Student: The target is a bacterial YlxP-like protein, with this sequence: MIVGIANIKLKFFTPHSLKEKRQIVKSLISKIMQHNVSVAEVGENDKWQLCELGIAAVGSDKKIVDSTFNSILKQIEQDGRAEIIDINIEIL

The starting binder is a nanobody: QVQLQESGGGLVQPGGSLRLSCAASGSDGSAFLTGWYRQDPGKGRELVALIMVGGGHIYAGSVKGRFTISRDNAKNTVYLEMSSLKPEDTAVYYCNANNSDPGGDFEKFWGQGTQVTVSS

The predicted pose of the binder on its target:
Amino acid sequence: MIVGIANIKLKFFTPHSLKEKRQIVKSLISKIMQHNVSVAEVGENDKWQLCELGIAAVGSDKKIVDSTFNSILKQIEQDGRAEIIDINIEIL
Amino acid sequence: QVQLQESGGGLVQPGGSLRLSCAASGSDGSAFLTGWYRQDPGKGRELVALIMVGGGHIYAGSVKGRFTISRDNAKNTVYLEMSSLKPEDTAVYYCNANNSDPGGDFEKFWGQGTQVTVSS
């Protein structure tokens, strides 16, 4: 059993308030959860242009966990409402 | 422990091309999530491109279509091929890798950086 953790920092260009940012974040979290992972906003909660997501994935090996994170990163990119500005991944 | 060494920076005219290299050594040679970041003077580092295990690529919007990230696993080297360079691409470029070994905190390994200057 392999557990992976990802921290992803996002920057938003369209929201004009914390309320608008939080709507986008909620939508992204809902989409990310479809990958059968745990996901939450873990930082930058008080900034309307920024968000930090924490994601935990479980797989039978490292390759499966890496593939899961690849798919999530591509989903965020294709969504287009947020730009990925930093990422950290750790295998437990 | 992973060690990273960047090379390939320099001075280039607008519209020109450069190829940056990031050679990785140390550790057990596990595949790492590898990216290129850049830093303007007085600003934080921003992600430019990311290449993942399994071949996924992510690009910053400002470089999409102009930059290409690739990996040569035999040489443990990641490349950033930059074309149609603009003055706003001027920065110190850093490569990074995340530690893939179990039991650590989030650790990024950075190289020393390579200067890219786009000026006429």

Where do they meet?

Tutor: Along the target's helix from Lys62 to Glu77 and its strand from Glu83 to Ile91. Numbering is sequential along each chain, with no antibody scheme. Every structure and outcome here is computed, not measured. Each mutant is compared with the incumbent, the best design so far.

Student: Imagine Val53→Ser in the binder's CDR2. How does affinity compare?

Tutor: Predicted affinity is comparable, so the start remains the incumbent. Valine rests against target Asp66, with a backbone hydrogen bond to Asn70. Serine instead hydrogen-bonds to Asp66, apparently an even trade.

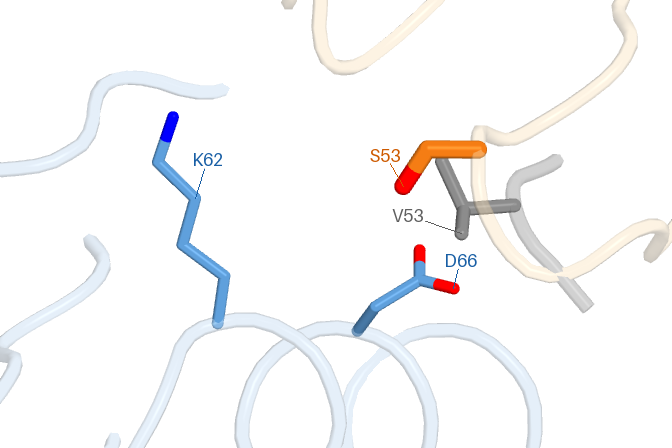
Val53→Ser near target Lys62 and Asp66, with the old side chain gray, the new one orange and target residues blue. Throughout, dashed lines are the polar contacts of just the one model drawn; the text follows the consensus of the predictions, so the two can differ.

Student: Is His57→Tyr/Tyr59→Phe/Asp101→Asn/Pro102→Asn favourable?

Tutor: It is predicted to be neutral and is not kept. Tyr57 in CDR2 and Asn102 in CDR3 add backbone hydrogen bonds with target Lys74 and Glu90, respectively. The replaced residues hardly engage the target, which may explain the tolerance.

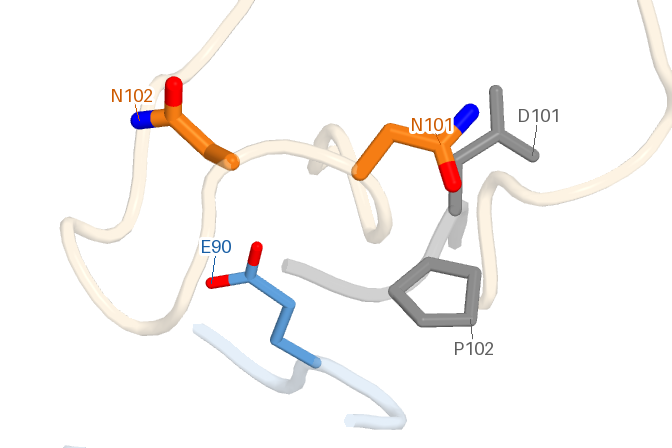
Pro102→Asn and Asp101→Asn near target Glu90, with the old binder overlaid on the new pose.

Student: What would you expect from Leu33→Phe/Asn98→Gly/Asn99→Gln/Phe106→Leu?

Tutor: Expect much weaker binding, with no reliable placement on the target. In the incumbent, CDR1's Leu33 meets target Ile87 and Ile89, while CDR3's Asn98 and Phe106 lie against Asn88. Disturbing so much strand contact probably hurts, but no single change can be blamed.

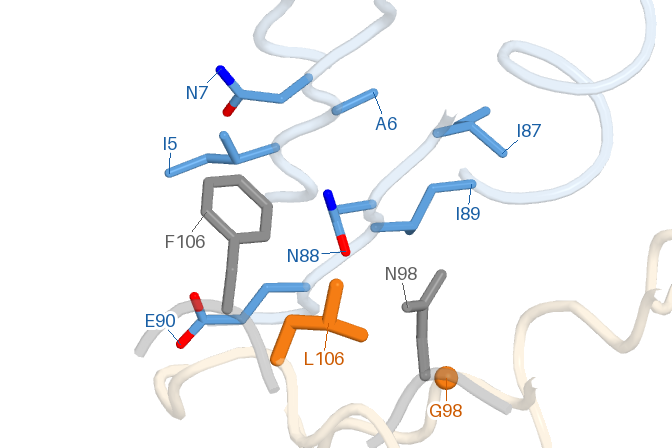
Phe106→Leu and Asn98→Gly, overlaid on the earlier pose, near target Ile5 to Asn7 and Ile87 to Glu90.

Student: Suppose the only difference is Lys108→Arg, in CDR3.

Tutor: Predicted affinity is higher, making this the incumbent. Both residues form a salt bridge with target Asp86, hydrogen-bond to the Ile87 backbone and lean on Asn88. Arginine's broad, flat guanidinium may hold that arrangement better. Binder Glu46 also gains a salt bridge with target Lys11.

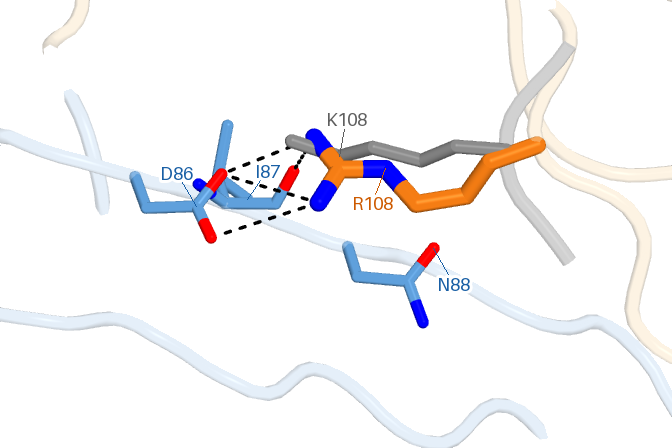
Lys108→Arg beside target Asp86, Ile87 and Asn88.

Student: Does Asn98→Phe, in the same loop, favour binding?

Tutor: No, it is predicted to be strongly unfavourable, and is dropped. A hydrogen bond to target Asn88 gives way to simple packing, the pose shifts, and binder Glu46 loses its salt bridge. A bulky ring without hydrogen-bonding groups seems ill suited here.

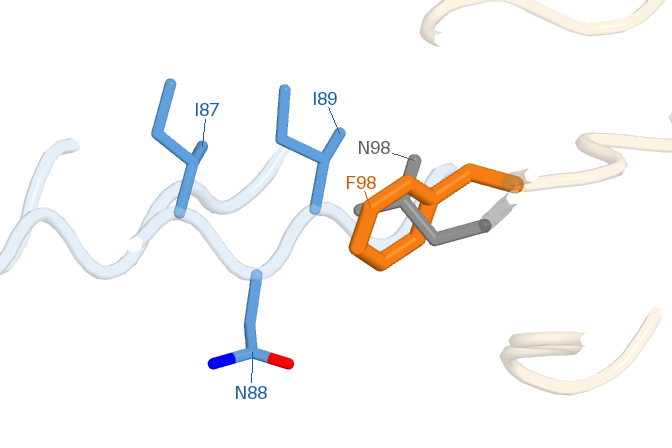
Asn98→Phe beside target Ile87, Asn88 and Ile89.

Student: What should I expect from Leu33→Lys/Gly54→Leu/Gly56→Asp/Asn98→Phe?

Tutor: Much weaker predicted binding, so the incumbent stands. Lys33 pairs with target Asp66 but approaches the like-charged Lys62, and binder Arg108 loses its bond to the Ile87 backbone. Phe98, already costly alone, could account for the result, so we learn little about the other changes.

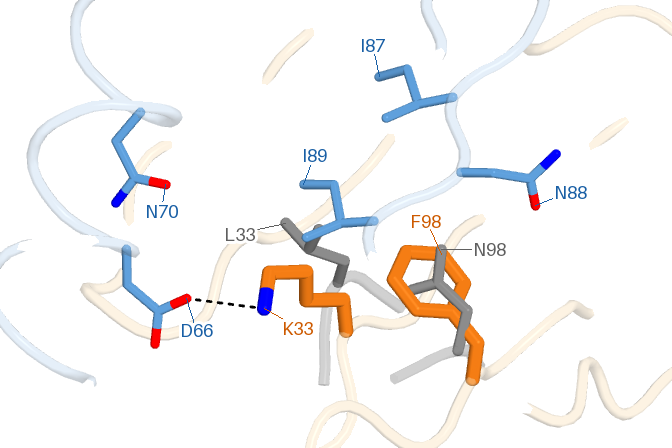
Leu33→Lys and Asn98→Phe near target Asp66, Asn70 and Ile87 to Ile89.

Student: How does affinity compare with Val53→Thr alone?

Tutor: It is predicted to be lower, and valine stays. In this incumbent, either residue only grazes target Asp66. Binder Glu46 loses contact with target Lys11 and Ile85, and Met52 with Lys74, but the local contacts don't explain why threonine fares worse than serine did.

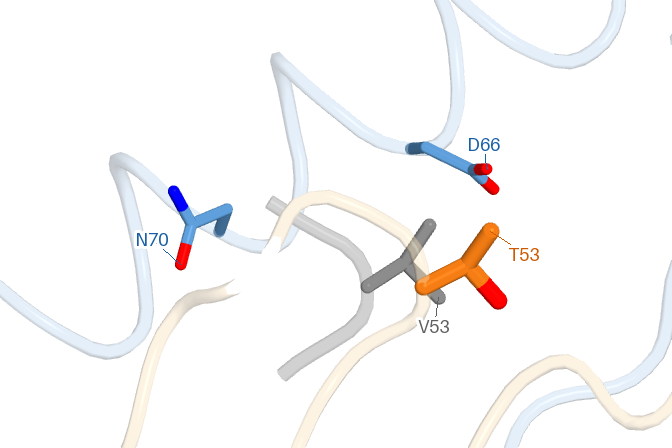
Val53→Thr near target Asp66 and Asn70.

Student: Is Tyr59→His, in CDR2, a favourable change?

Tutor: No, the prediction is unfavourable, so tyrosine stays. Both residues make the same backbone hydrogen bond with target Glu77, leaving the loss unexplained.

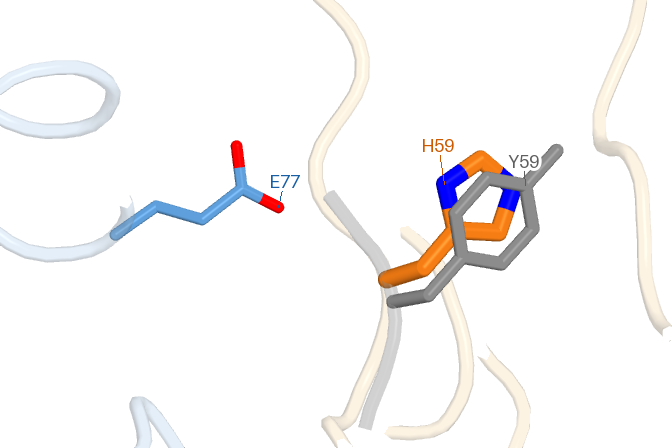
Tyr59→His beside target Glu77.

Student: What happens with Phe32→Val/Gly104→Ser/Phe106→Tyr/Arg108→Tyr?

Tutor: Expect far weaker binding and no dependable pose, so nothing carries forward. In the incumbent, binder Phe32 covers target Lys62 and Asp66, and Phe106 meets Glu90 and Leu92. Tyr108 cannot supply arginine's charge to Asp86, a plausible cause, though not isolated here.

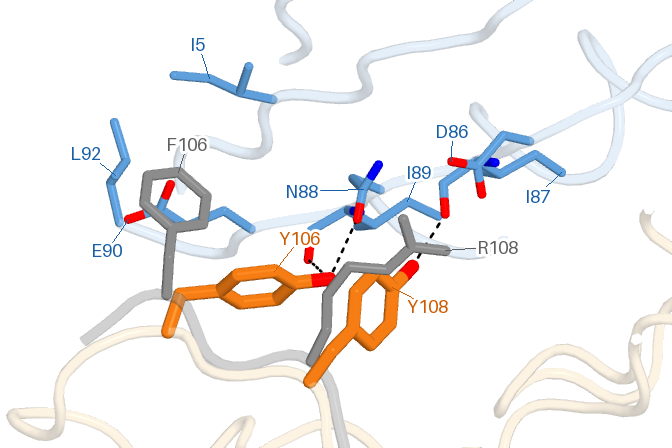
Phe106→Tyr and Arg108→Tyr near target Ile5, Asp86 to Glu90 and Leu92.

Student: Imagine just Arg108→Ser. Where does affinity end up?

Tutor: Far lower in the prediction, with no trustworthy pose, so arginine stays. Serine is short and neutral, and presumably cannot span target Asp86, Ile87 and Asn88. This position alone is enough to unsettle the modelled complex.

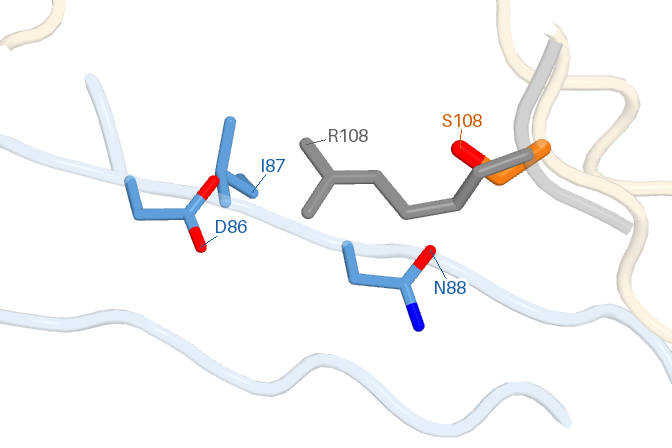
Arg108→Ser, overlaid on the earlier pose, near target Asp86, Ile87 and Asn88.

Student: Would Leu33→Tyr/Gly54→Asp/Ile58→Met/Arg108→Lys be favourable?

Tutor: No, it is predicted to be unfavourable and is set aside. Tyr33 and Asp54 add hydrogen bonds to target Asp66 and Asn70, respectively. However, Met58 trades target Lys74 for Ile84, and Lys108 lacks the bond to the Ile87 backbone. The return to lysine may contribute to the loss.

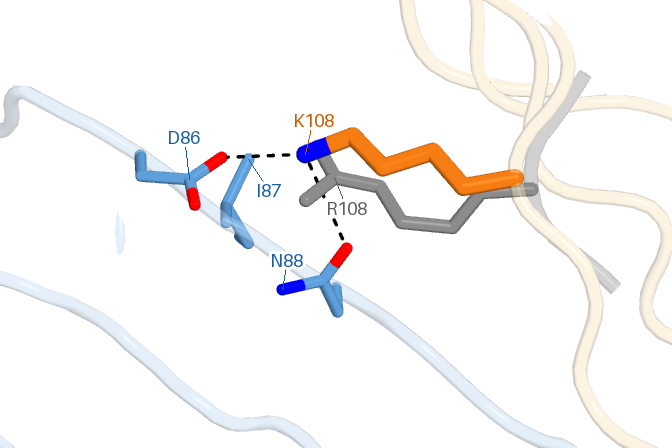
Arg108→Lys beside target Asp86, Ile87 and Asn88.

Student: What do you expect of Met52→Phe/Ile58→Phe/Gly104→His/Phe106→His?

Tutor: Expect stronger binding; this mutant becomes the incumbent. In CDR2, Phe52 leaves target Leu73 and Lys74 for Asp66 and Ile89, keeping Asn70. Phe58 retains Leu73, Lys74 and Glu77 and adds Ile84. Both rings thus bridge helix and strand, perhaps covering hydrophobic surface better. In CDR3, His106 hydrogen-bonds to target Asn88 and the Ile89 backbone, while His104 makes no lasting contact. The credit belongs to the set.

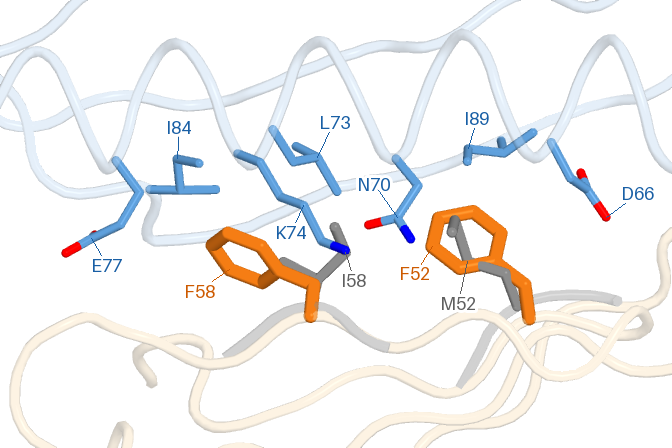
Ile58→Phe and Met52→Phe near target Asp66, Asn70, Leu73, Lys74, Glu77, Ile84 and Ile89, with the old binder overlaid on the new pose.

Student: Take Gly56→Asp by itself, in CDR2. How does affinity compare?

Tutor: It is predicted to be higher, and the change is kept. Either residue merely brushes target Asn70, so direct contacts don't explain the gain. Binder Leu47 shifts its backbone pairing from target Ile85 to Ile84. Notice that the same change appeared earlier in a losing mutant alongside Phe98.

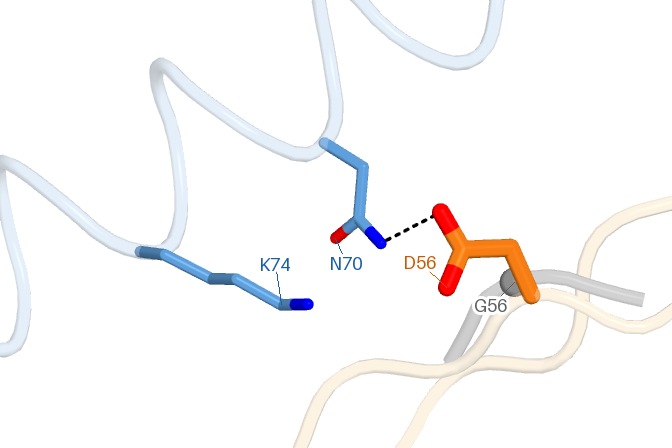
Gly56→Asp near target Asn70 and Lys74.

Student: Is Arg108→Lys favourable on this background?

Tutor: No, it is predicted to be unfavourable, and arginine remains. Lysine keeps the salt bridge with target Asp86 but hydrogen-bonds to Asn88 instead of the Ile87 backbone, while binder His106 loses its own bond to Asn88. Charge alone seems not to capture what arginine offers.

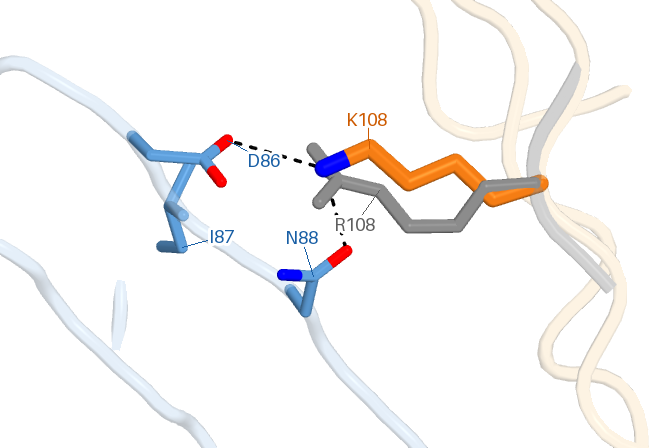
Arg108→Lys next to target Asp86, Ile87 and Asn88.

Student: What would Val53→Glu/His57→Thr/Asn98→Gln/Asp101→Tyr do?

Tutor: Expect stronger binding, and all these changes enter the incumbent. Glu53 forms a salt bridge with target Lys62, despite the nearby negative Asp66. Tyr101 also settles against Lys62, and Thr57 preserves a backbone hydrogen bond with Asn70. Where Asn98 bonds to the backbone of target Ile89, the longer Gln98 reaches that of Ile87 too. Any of these gains could contribute.

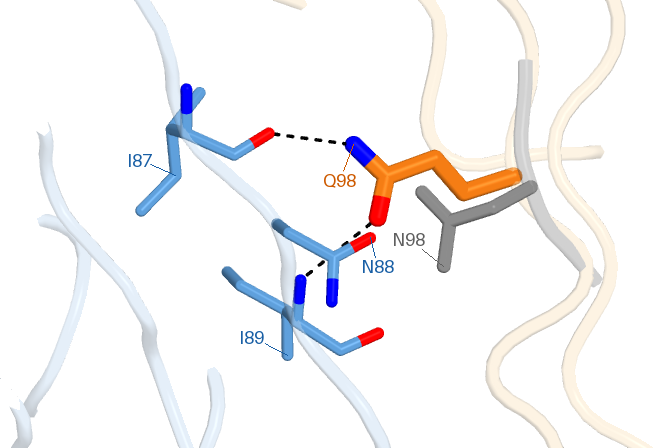
Asn98→Gln beside target Ile87, Asn88 and Ile89.

Student: Imagine Ser100→Glu in CDR3. How would affinity compare?

Tutor: Predicted affinity is roughly unchanged, so serine stays. Glutamate gives up a hydrogen bond to the backbone of target Ile89 for a salt bridge with Lys62, and also sits near Asp66. These effects may cancel.

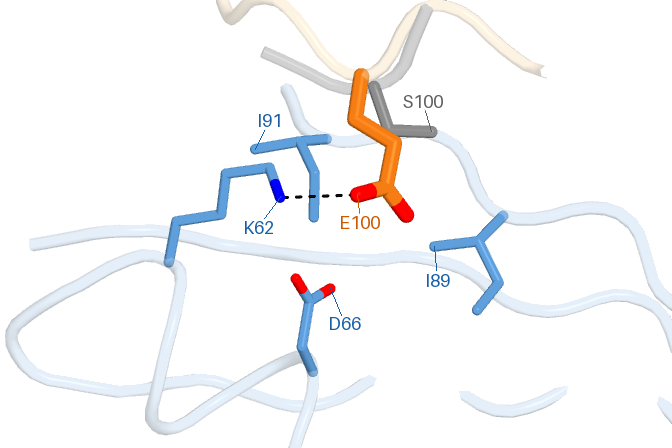
Ser100→Glu near target Lys62, Asp66, Ile89 and Ile91.

Student: Which design is best overall?

Tutor: The one carrying Met52→Phe/Val53→Glu/Gly56→Asp/His57→Thr/Ile58→Phe/Asn98→Gln/Asp101→Tyr/Gly104→His/Phe106→His/Lys108→Arg. It is predicted to bind far better than the start, with a confidently modelled interface. Its sequence is: QVQLQESGGGLVQPGGSLRLSCAASGSDGSAFLTGWYRQDPGKGRELVALIFEGGDTFYAGSVKGRFTISRDNAKNTVYLEMSSLKPEDTAVYYCNAQNSYPGHDHERFWGQGTQVTVSS

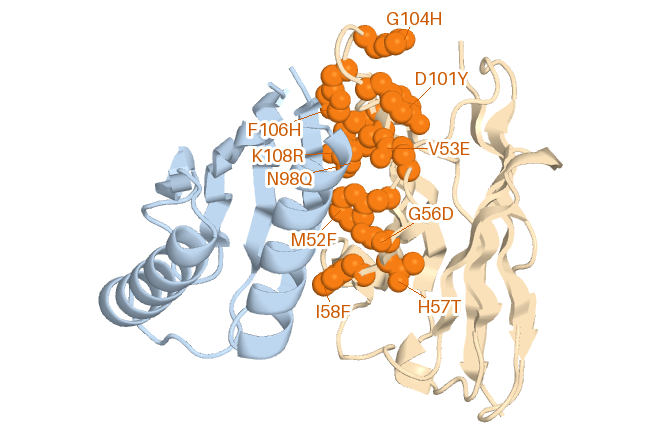
The whole final complex, target pale blue and binder pale orange, with side chains that differ from the start as orange spheres.

Student: So what does this target want from a binder?

Tutor: The predictions favour polar partners along its strand. The clearest is arginine at binder position 108, engaging target Asp86, Ile87 and Asn88. An amide at 98, along with Ser100 and His106, bonds to the strand's backbone, supported by framework Tyr37 and Leu47.

They also favour hydrophobic cover between strand and helix, with binder Phe52 and Leu33 against target Ile89, and Phe58 against Leu73 and Ile84. Binder Glu53 and Tyr101 attend to target Lys62. Both the phenylalanines and this pair have support only as parts of combined mutants, whereas Asp56 helps alone.

Avoid serine or lysine at binder position 108, phenylalanine at 98, threonine at 53 and histidine at 59. And don't assume that another salt bridge improves predicted binding, especially where target Lys62 and Asp66 put opposite charges close together.